A patch of leucines, isoleucines and phenylalanines, mixed with charged residues and spread over helices, strands and loops, poses an awkward chemical problem. A binder has to cover the greasy groups without stranding polar ones away from water. Here that patch belongs to an NAD-dependent epimerase/dehydratase domain-containing protein, and the binder is a 64-residue minibinder. Every structure and binding effect below is computed, not measured in a laboratory.

Target: MKNKFREKICFEYLKNCNFDKKLENFYKKKTILITGGAGAIGSNLAISLSKLVGKRGRIIVLDNLSAIRDEEPWNLPSLENMIFVKGDIRNDEDLKRVFKERPEIIFHLAAFLQIKIQ

Starting binder: MREARRRPPGLGPDDVDVYVLDGRVPREDERYLERLARFMSEEGRRSIILVLSAEAARRLAARR

The two are predicted to dock like this:
């Protein structure tokens, strides 16, 4: 039998943005890396995840800002549990920097969002 | 809803699970996922990578 509960946690929750207790317990205190998270789509995801991980968790957003043509991630709010790292997943030094935060879960927004949206 | 897909056993780090949510991994992203999985494995703990297709990402960006 397929793991439908796990799919519900990862996909249906984010689509519906429902904060039931089981989902809160799954994400609570997690350190999450979001690649490509400074755009409109990624910032909404980052904000929702920041609420789920809570004050003892952490959200790390890695984005090279090419899609927003700006030096700053203006779509991202300033939150105590959120860190923005300007960088590229193709660069090992950038990955080393974000992995110092020891992420447990990675939300990879496919390169399609960073390359093909133009 | 599409089924999440794990990598076959014996390919890459065994302690990293990769799930693709709604769609398929673009070929360009396969190299990036391998790099991410290697970095996750070096942390020495069970880890999860969730890949969002462009379609899934658009639906998440829409009003929820």
């Amino acid at each position: 039998m397929k793991n439908k509960f796990r799919e519900k946690i990862c996909f249906e929750y984010l689509k519906n943005c429902n904060f039931d207790k089981k989902l809160e317990n799954f994400y609570k205190k997690k350190t999450i890396l979001i690649t490509g998270g400074a755009g409109a789509i990624g910032s909404n995801l980052a904000i929702s995840l920041s609420k789920l991980v809570g004050k003892r968790g952490r959200i790390i957003v890695l984005d090279n800002l090419s899609a927003i043509r700006d030096e700053e991630p203006w779509n991202l709010p300033s939150l105590e549990n959120m860190i923005f790292v300007k960088g590229d997943i193709r660069n090992d030094e950038d990955l080393k920097r974000v992995f110092k935060e020891r992420p447990e879960i990675i939300f990879h927004l496919a390169a399609f969002l960073q390359i093909k949206i133009q | 809803m599409r089924e999440a897909r794990r990598r076959p056993p014996g390919l890459g780090p065994d302690d990293v699970d990769v799930y693709v949510l709604d769609g398929r991994v673009p070929r360009e992203d396969e190299r990036y996922l391998e790099r991410l999985a290697r970095f996750m494995s070096e942390e020495g703990r069970r880890s999860i990578i969730l890949v969002l297709s462009a379609e899934a990402a658009r639906r998440l960006a829409a009003r929820r």

Each variant applies a script's edits to the current lead, initially the starting binder, and is compared with it.

D29Y/M40W/L52M changes two residues in the binder's first helix and one in its second strand. The start has no reliable pose, so their contacts are unknown. Is this variant a stronger binder?

Result: No, it is predicted to be weaker. It also fails to settle on the target, leaving no contacts to explain why.

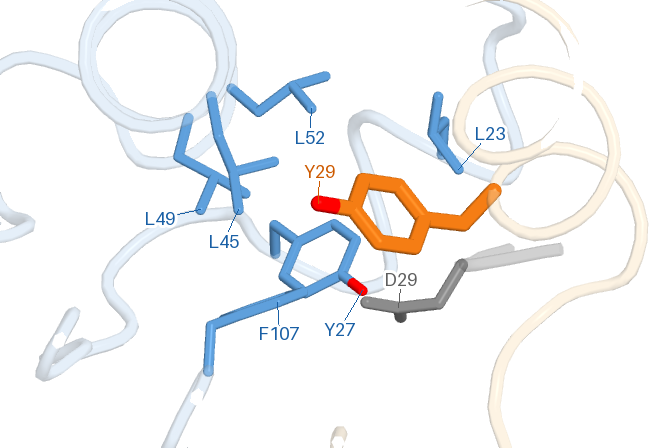
D29Y near target L23, Y27 and F107, with the old side chain gray, the new one orange and target residues blue. Each close-up shows one of several predicted models, with close polar atoms joined by dashes; the text goes by what most predictions agree on, which may be fewer bonds.

R64L replaces the binder's last residue, an arginine with no defined partners. Does it gain or lose affinity?

Result: It gains predicted affinity and becomes the current lead. A pose emerges, with the leucine against target F19, L23, S48, L49 and L52. This mostly nonpolar patch probably suits a hydrocarbon better than a charge.

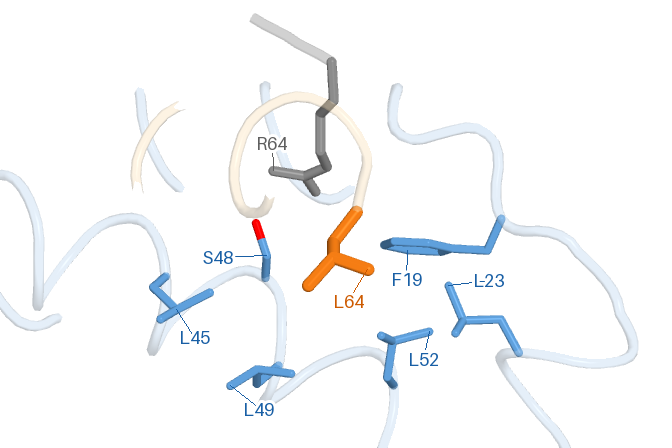
R64L among target F19, L23, S48, L49 and L52.

R35H/L52F/L64K edits that leucine and two other residues. Binder R35, in the first helix, forms a salt bridge with target D92. Binder L52 touches target F107 and L109 and pairs its backbone with H108 and A110. What is the verdict?

Result: Detrimental, by prediction, and the pose becomes uncertain. Returning a charge to position 64 is a plausible cause, though the other edits may contribute.

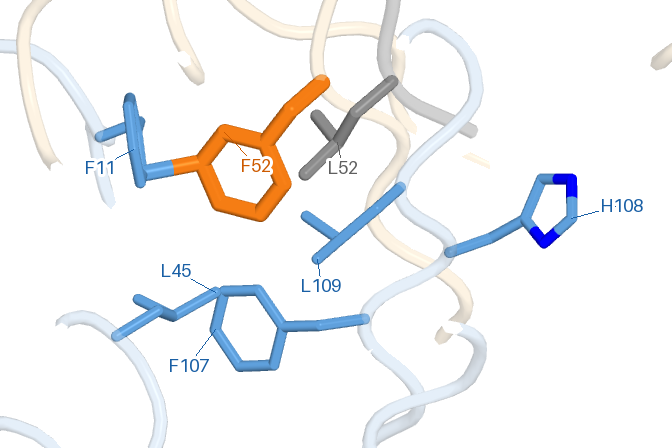
L52F beside target F107, H108 and L109.

V51L/A54Q/A57I/L64S also edits the terminal leucine. Binder V51 grazes target H108 and A110, while in the second helix A54 grazes target I41 and F112, and A57 rests on L109. True or false: variant and lead bind about equally?

Result: False; the variant is predicted to bind worse, with no dependable pose. Serine may be too small and polar for the leucine's patch, but it is not tested alone.

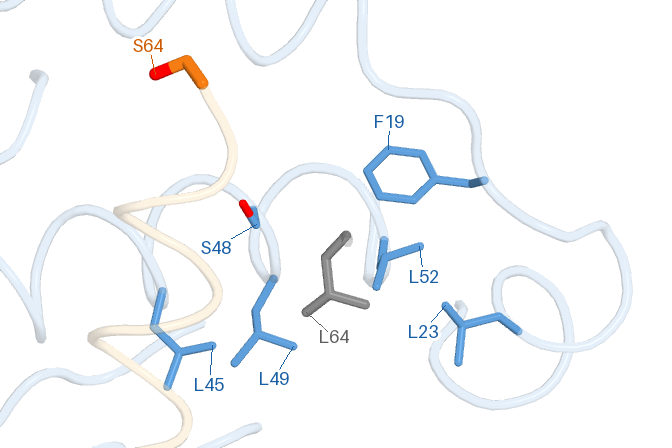
L64S near target L23, L49 and L52.

I49L/L50Q/L60Q/R63Y spans the second strand and second helix. Binder I49 touches target I106, L50 pairs with the target's strand and touches F107, and L60 meets target L45 and F107. Binder R63 brushes target Y13 and N18. Harmful or helpful?

Result: Very harmful, the prediction says, and no clear pose survives. Both leucines on target F107 become polar amides, which probably cover an aromatic ring poorly.

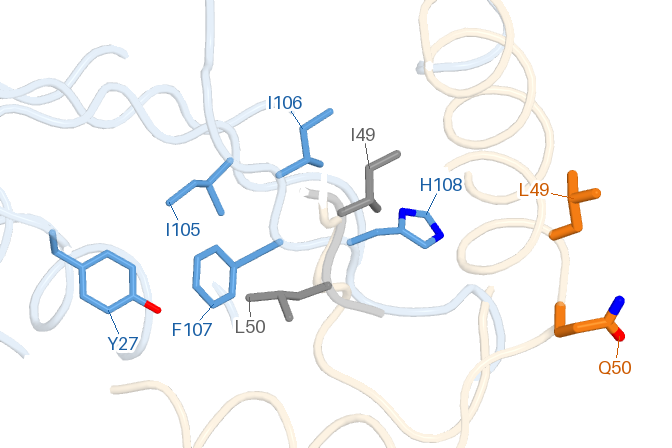
L50Q and I49L along target I105, I106, F107 and H108.

R35H/L36M/L50Q/A62N repeats two edits. It also changes binder L36, which nestles against target T35, F99, I106 and H108, and A62, whose backbone bonds to target Y13. Is it a stronger binder?

Result: No, it is modelled as weaker, with an unresolved pose. R35H and L50Q have each appeared in a losing variant before, but neither is isolated.

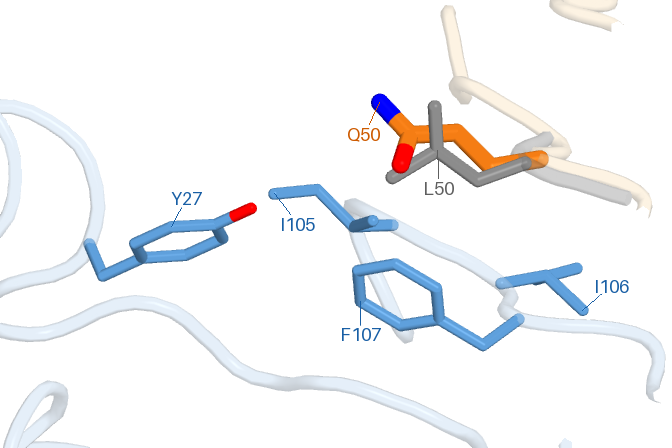
L50Q beside target Y27, I105 and F107.

Y32A/E43Q/I48R/L50Y edits the first helix and second strand. Binder Y32 touches target I89, R90 and H108, and E43 forms a salt bridge with target R102. Binder I48 and L50 pair with the target's strand. Does affinity rise or fall?

Result: It is predicted to rise, making this the current lead. Binder Y50 covers target I105 as well as F107, and R48 extends the backbone pairing to target E104. Binder Q43 trades the salt bridge for contact with target F99 and hydrogen bonds to R102 and P103, while A32 keeps only I89. Longer pairing and broader nonpolar cover may explain the gain.

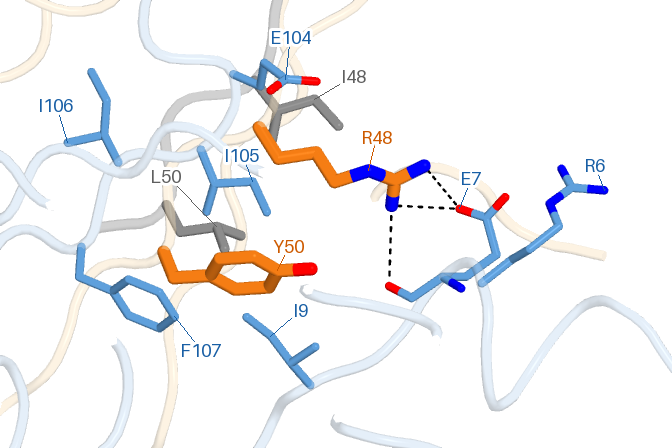
L50Y and I48R along target E104, I105, I106 and F107.

L36N/L52E/R59G/L64V edits binder leucines that sit on target F99, F107 and L49, respectively, plus R59, which has no lasting partner. What is the verdict?

Result: Strongly detrimental in the model, with no trustworthy pose. Polar groups replace nonpolar contacts at 36 and 52, and glycine may loosen the second helix.

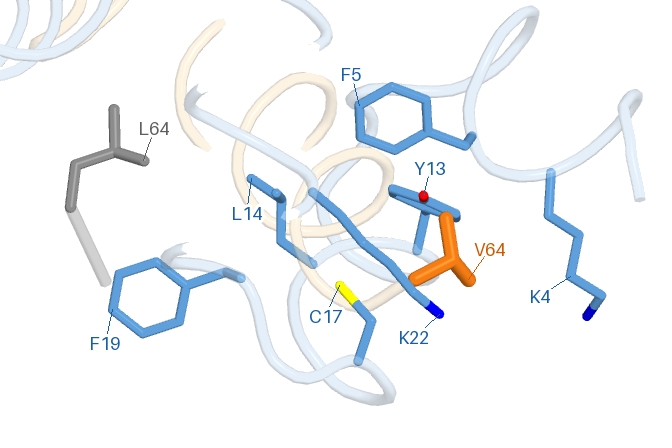
L64V with target Y13, L14, C17 and F19.

L33V/M40A/A54E edits both helices. Binder L33 touches target H108, M40 lies across target F99, E104 and I106, and A54 skims target I41, A110 and I115. True or false: variant and lead bind about equally?

Result: False; the variant is predicted to bind better and takes the lead. Binder V33 only grazes target H108, A40 keeps just F99, and E54 rests on I41. The pose shifts, and binder L64 regains target L23. Smaller side chains may let the first helix seat better.

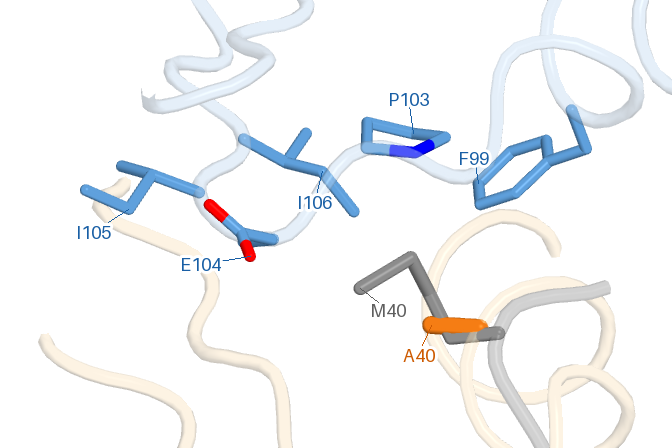
M40A near target F99, E104 and I106.

M1I/A32W/L36I/A61Y changes binder M1, which has no regular partner, A32 on target I89, L36 on target F99, I106 and H108, and A61 on target L45. Harmful or helpful?

Result: Very harmful, as predicted. Binder W32 reaches target T35, L95 and H108, and Y61 adds I41. But the pose shifts, I36 loses target I106 and H108, and binder Q43 loses its hold on target R102. The extra bulk may displace the first helix.

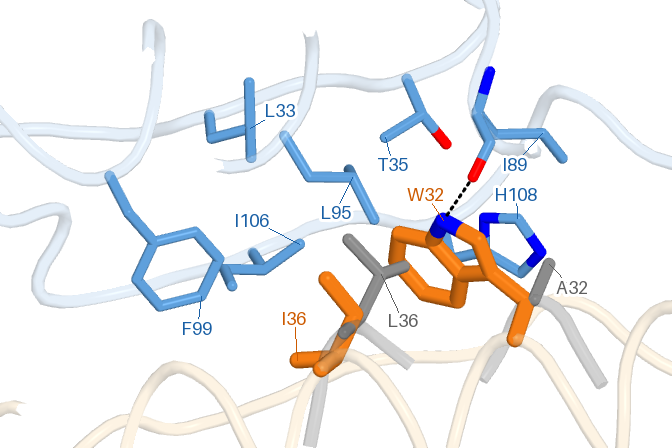
L36I and A32W among target I89, L95, F99 and H108.

P13Y/D29E/F39A edits a loop proline with no steady partner and two first-helix residues. Binder D29 hydrogen-bonds to target H108, and F39 lies against target D92, L95, K96 and F99. Is it a stronger binder?

Result: Yes, it is predicted to be stronger and becomes the current lead. Binder E29 keeps the hydrogen bond, Y13 stays free, and A39 retains only target F99. Binder L36 now reaches target I89, so losing the ring may let the helix nestle closer.

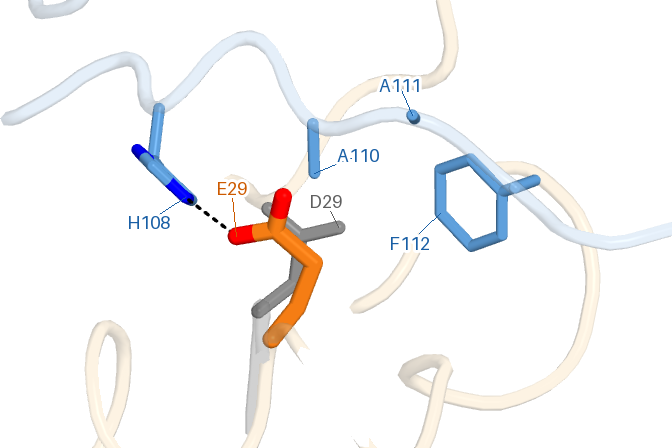
D29E beside target H108 and A110.

A32S adds a hydroxyl to the binder alanine facing target I89. Does it gain or lose affinity?

Result: It loses a great deal of predicted affinity. The serine still touches target I89, but the pose shifts and binder R35 and L36 lose contacts with that residue. A hydroxyl is probably costly against this hydrocarbon, and serine also favors helices less than alanine does.

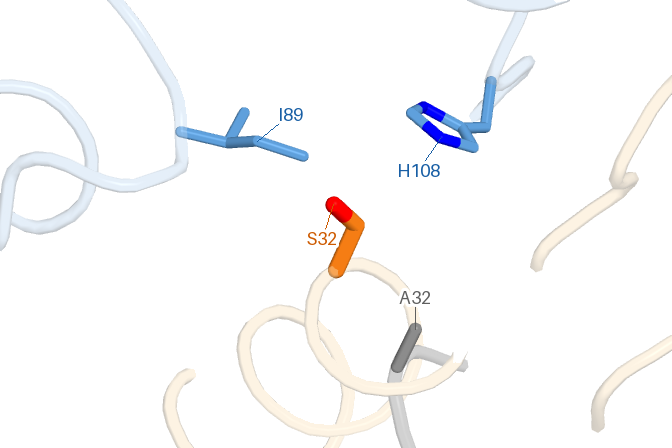
A32S near target I89 and H108.

G12S/P26S/R31E changes binder P26, a loop residue resting on target F112, and two residues without steady partners. What is the verdict?

Result: Neutral, by prediction, so the lead stays. Binder S26 just brushes target L113, V25 and V51 pick up F112, and R24 makes a backbone bond with L113. Binder R35 loses target L95, so gains and losses may cancel.

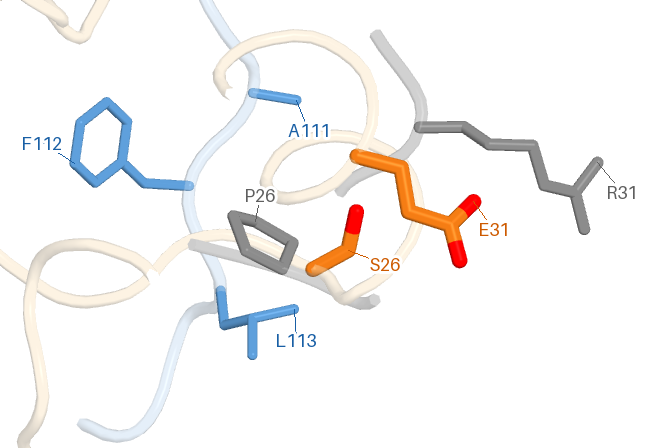
P26S and R31E, with target A111, F112 and L113.

G10E/L21V/P26S combines the same proline edit with changes at two binder loop positions that lack lasting contacts. True or false: variant and lead bind about equally?

Result: False; the variant is computed to bind better and becomes the current lead. Binder R24 and V25 again engage target L113 and F112. Binder V21 grazes F112, G44 bonds to target R102, and E10 stays free. Since the previous variant also carried P26S, the accompanying edits evidently matter.

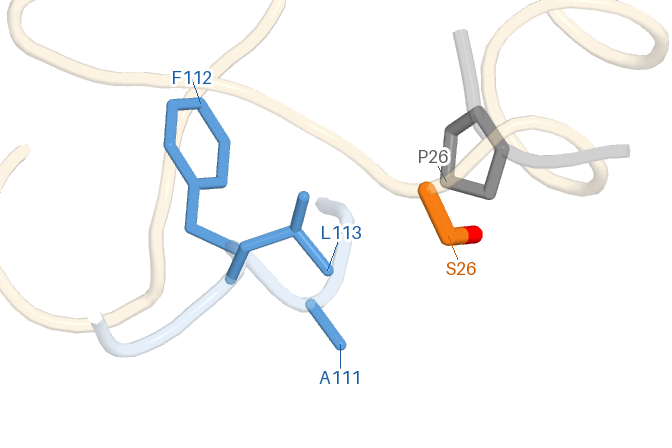
P26S beside target A111, F112 and L113.

G23S/Q43V/R48Y changes binder G23, a loop residue grazing target F112, along with Q43 by target R102 and P103, and R48, paired with target E104 and I106. Harmful or helpful?

Result: Harmful, according to the prediction. Binder Y48 keeps the backbone pairing, but V43 cannot make glutamine's bond to target P103. The pose shifts and binder R24 and V25 release target L113 and F112, perhaps because the loop needs glycine's flexibility.

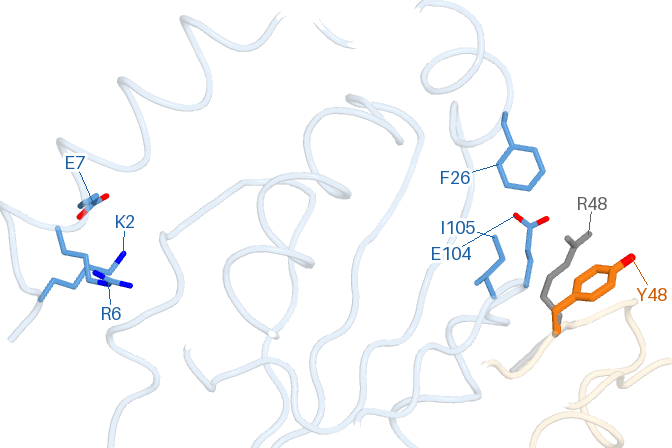
R48Y near target R6, E7 and E104.

L52V/S53R/A57V edits neighbors around the second strand's end. Binder L52 covers target F107 and L109, S53 touches F112, and A57 touches L109. Is it a stronger binder?

Result: No, it is predicted to be far weaker. Binder V52 keeps its backbone bonds but loses both side-chain contacts, R53 leaves target F112, and V57 turns to target I41 and L45. Backbone pairing seems unable to compensate for the lost packing.

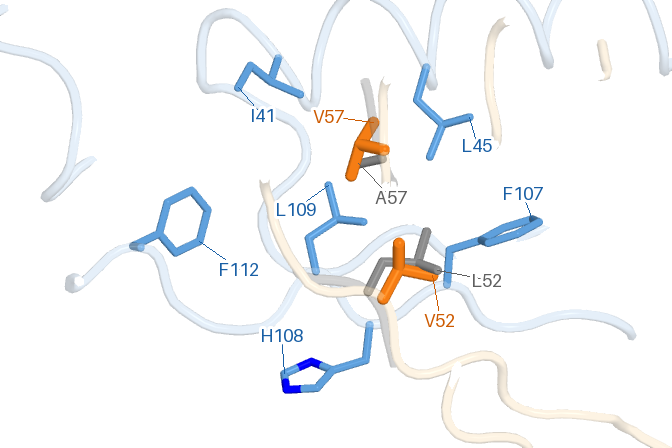
L52V and A57V among target I41, L45, F107 and L109.

R24E reverses the charge of a binder loop residue whose backbone bonds to target L113. Does it gain or lose affinity?

Result: Neither; predicted affinity is about unchanged, and the lead stays. The bond persists, probably because it does not involve the side chain.

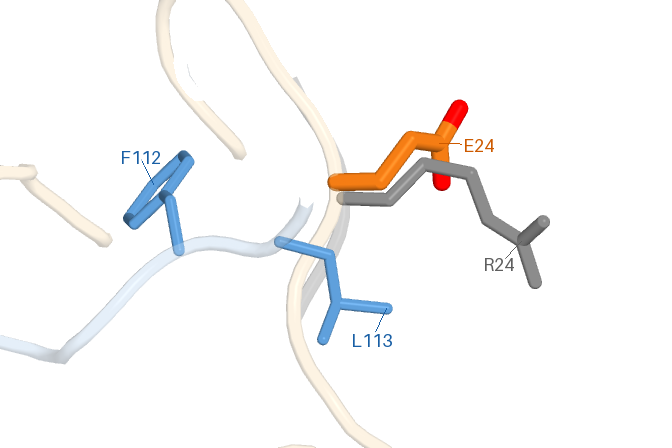
R24E beside target F112 and L113.

The best design is therefore the lead established by G10E/L21V/P26S. It also carries R64L, Y32A/E43Q/I48R/L50Y, L33V/M40A/A54E and P13Y/D29E/F39A. Its interface is confidently modelled, and it is predicted to bind far better than the start.

Final binder: MREARRRPPELGYDDVDVYVVDGRVSREEERAVERLARAASEQGRRSRIYVLSEEAARRLAARL

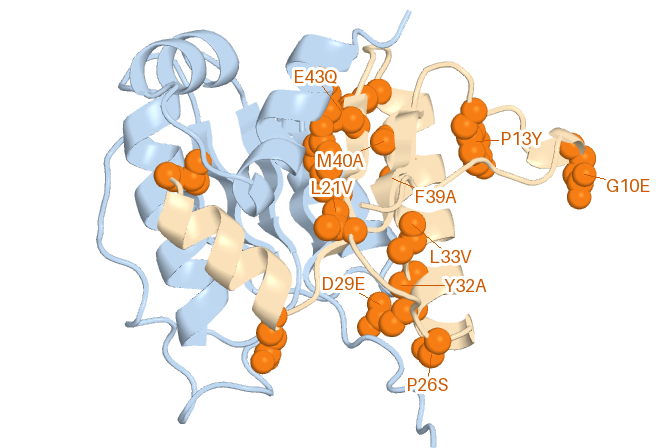
The final complex, with the target pale blue, the binder pale orange and side chains that differ from the start as orange spheres.

So what does this target want? The predictions favor a binder strand, at positions 48 to 52, that pairs with target E104, I106, H108 and A110, with Y50 and L52 covering target I105, F107 and L109. Beyond it, they favor leucine at 60 against target L45 and F107, and leucine at 64 in the patch around target L23, L49 and L52.

On the first helix, they favor alanines at 32, 39 and 40 around L36, facing target I89 and F99. Polar residues fit at the margins, with binder E29 bonding to target H108 and Q43 to R102 and P103. The binder's loop adds V25 against target F112 and a backbone bond at 24, where either charge is tolerated.

The predictions disfavor polar replacements at 32, 36, 50, 52, 60 and 64, shortening L52, and crowding the first helix. Of these, only the preferences for alanine over serine at 32 and leucine over arginine at 64 rest on single edits; the others are inferred from combinations.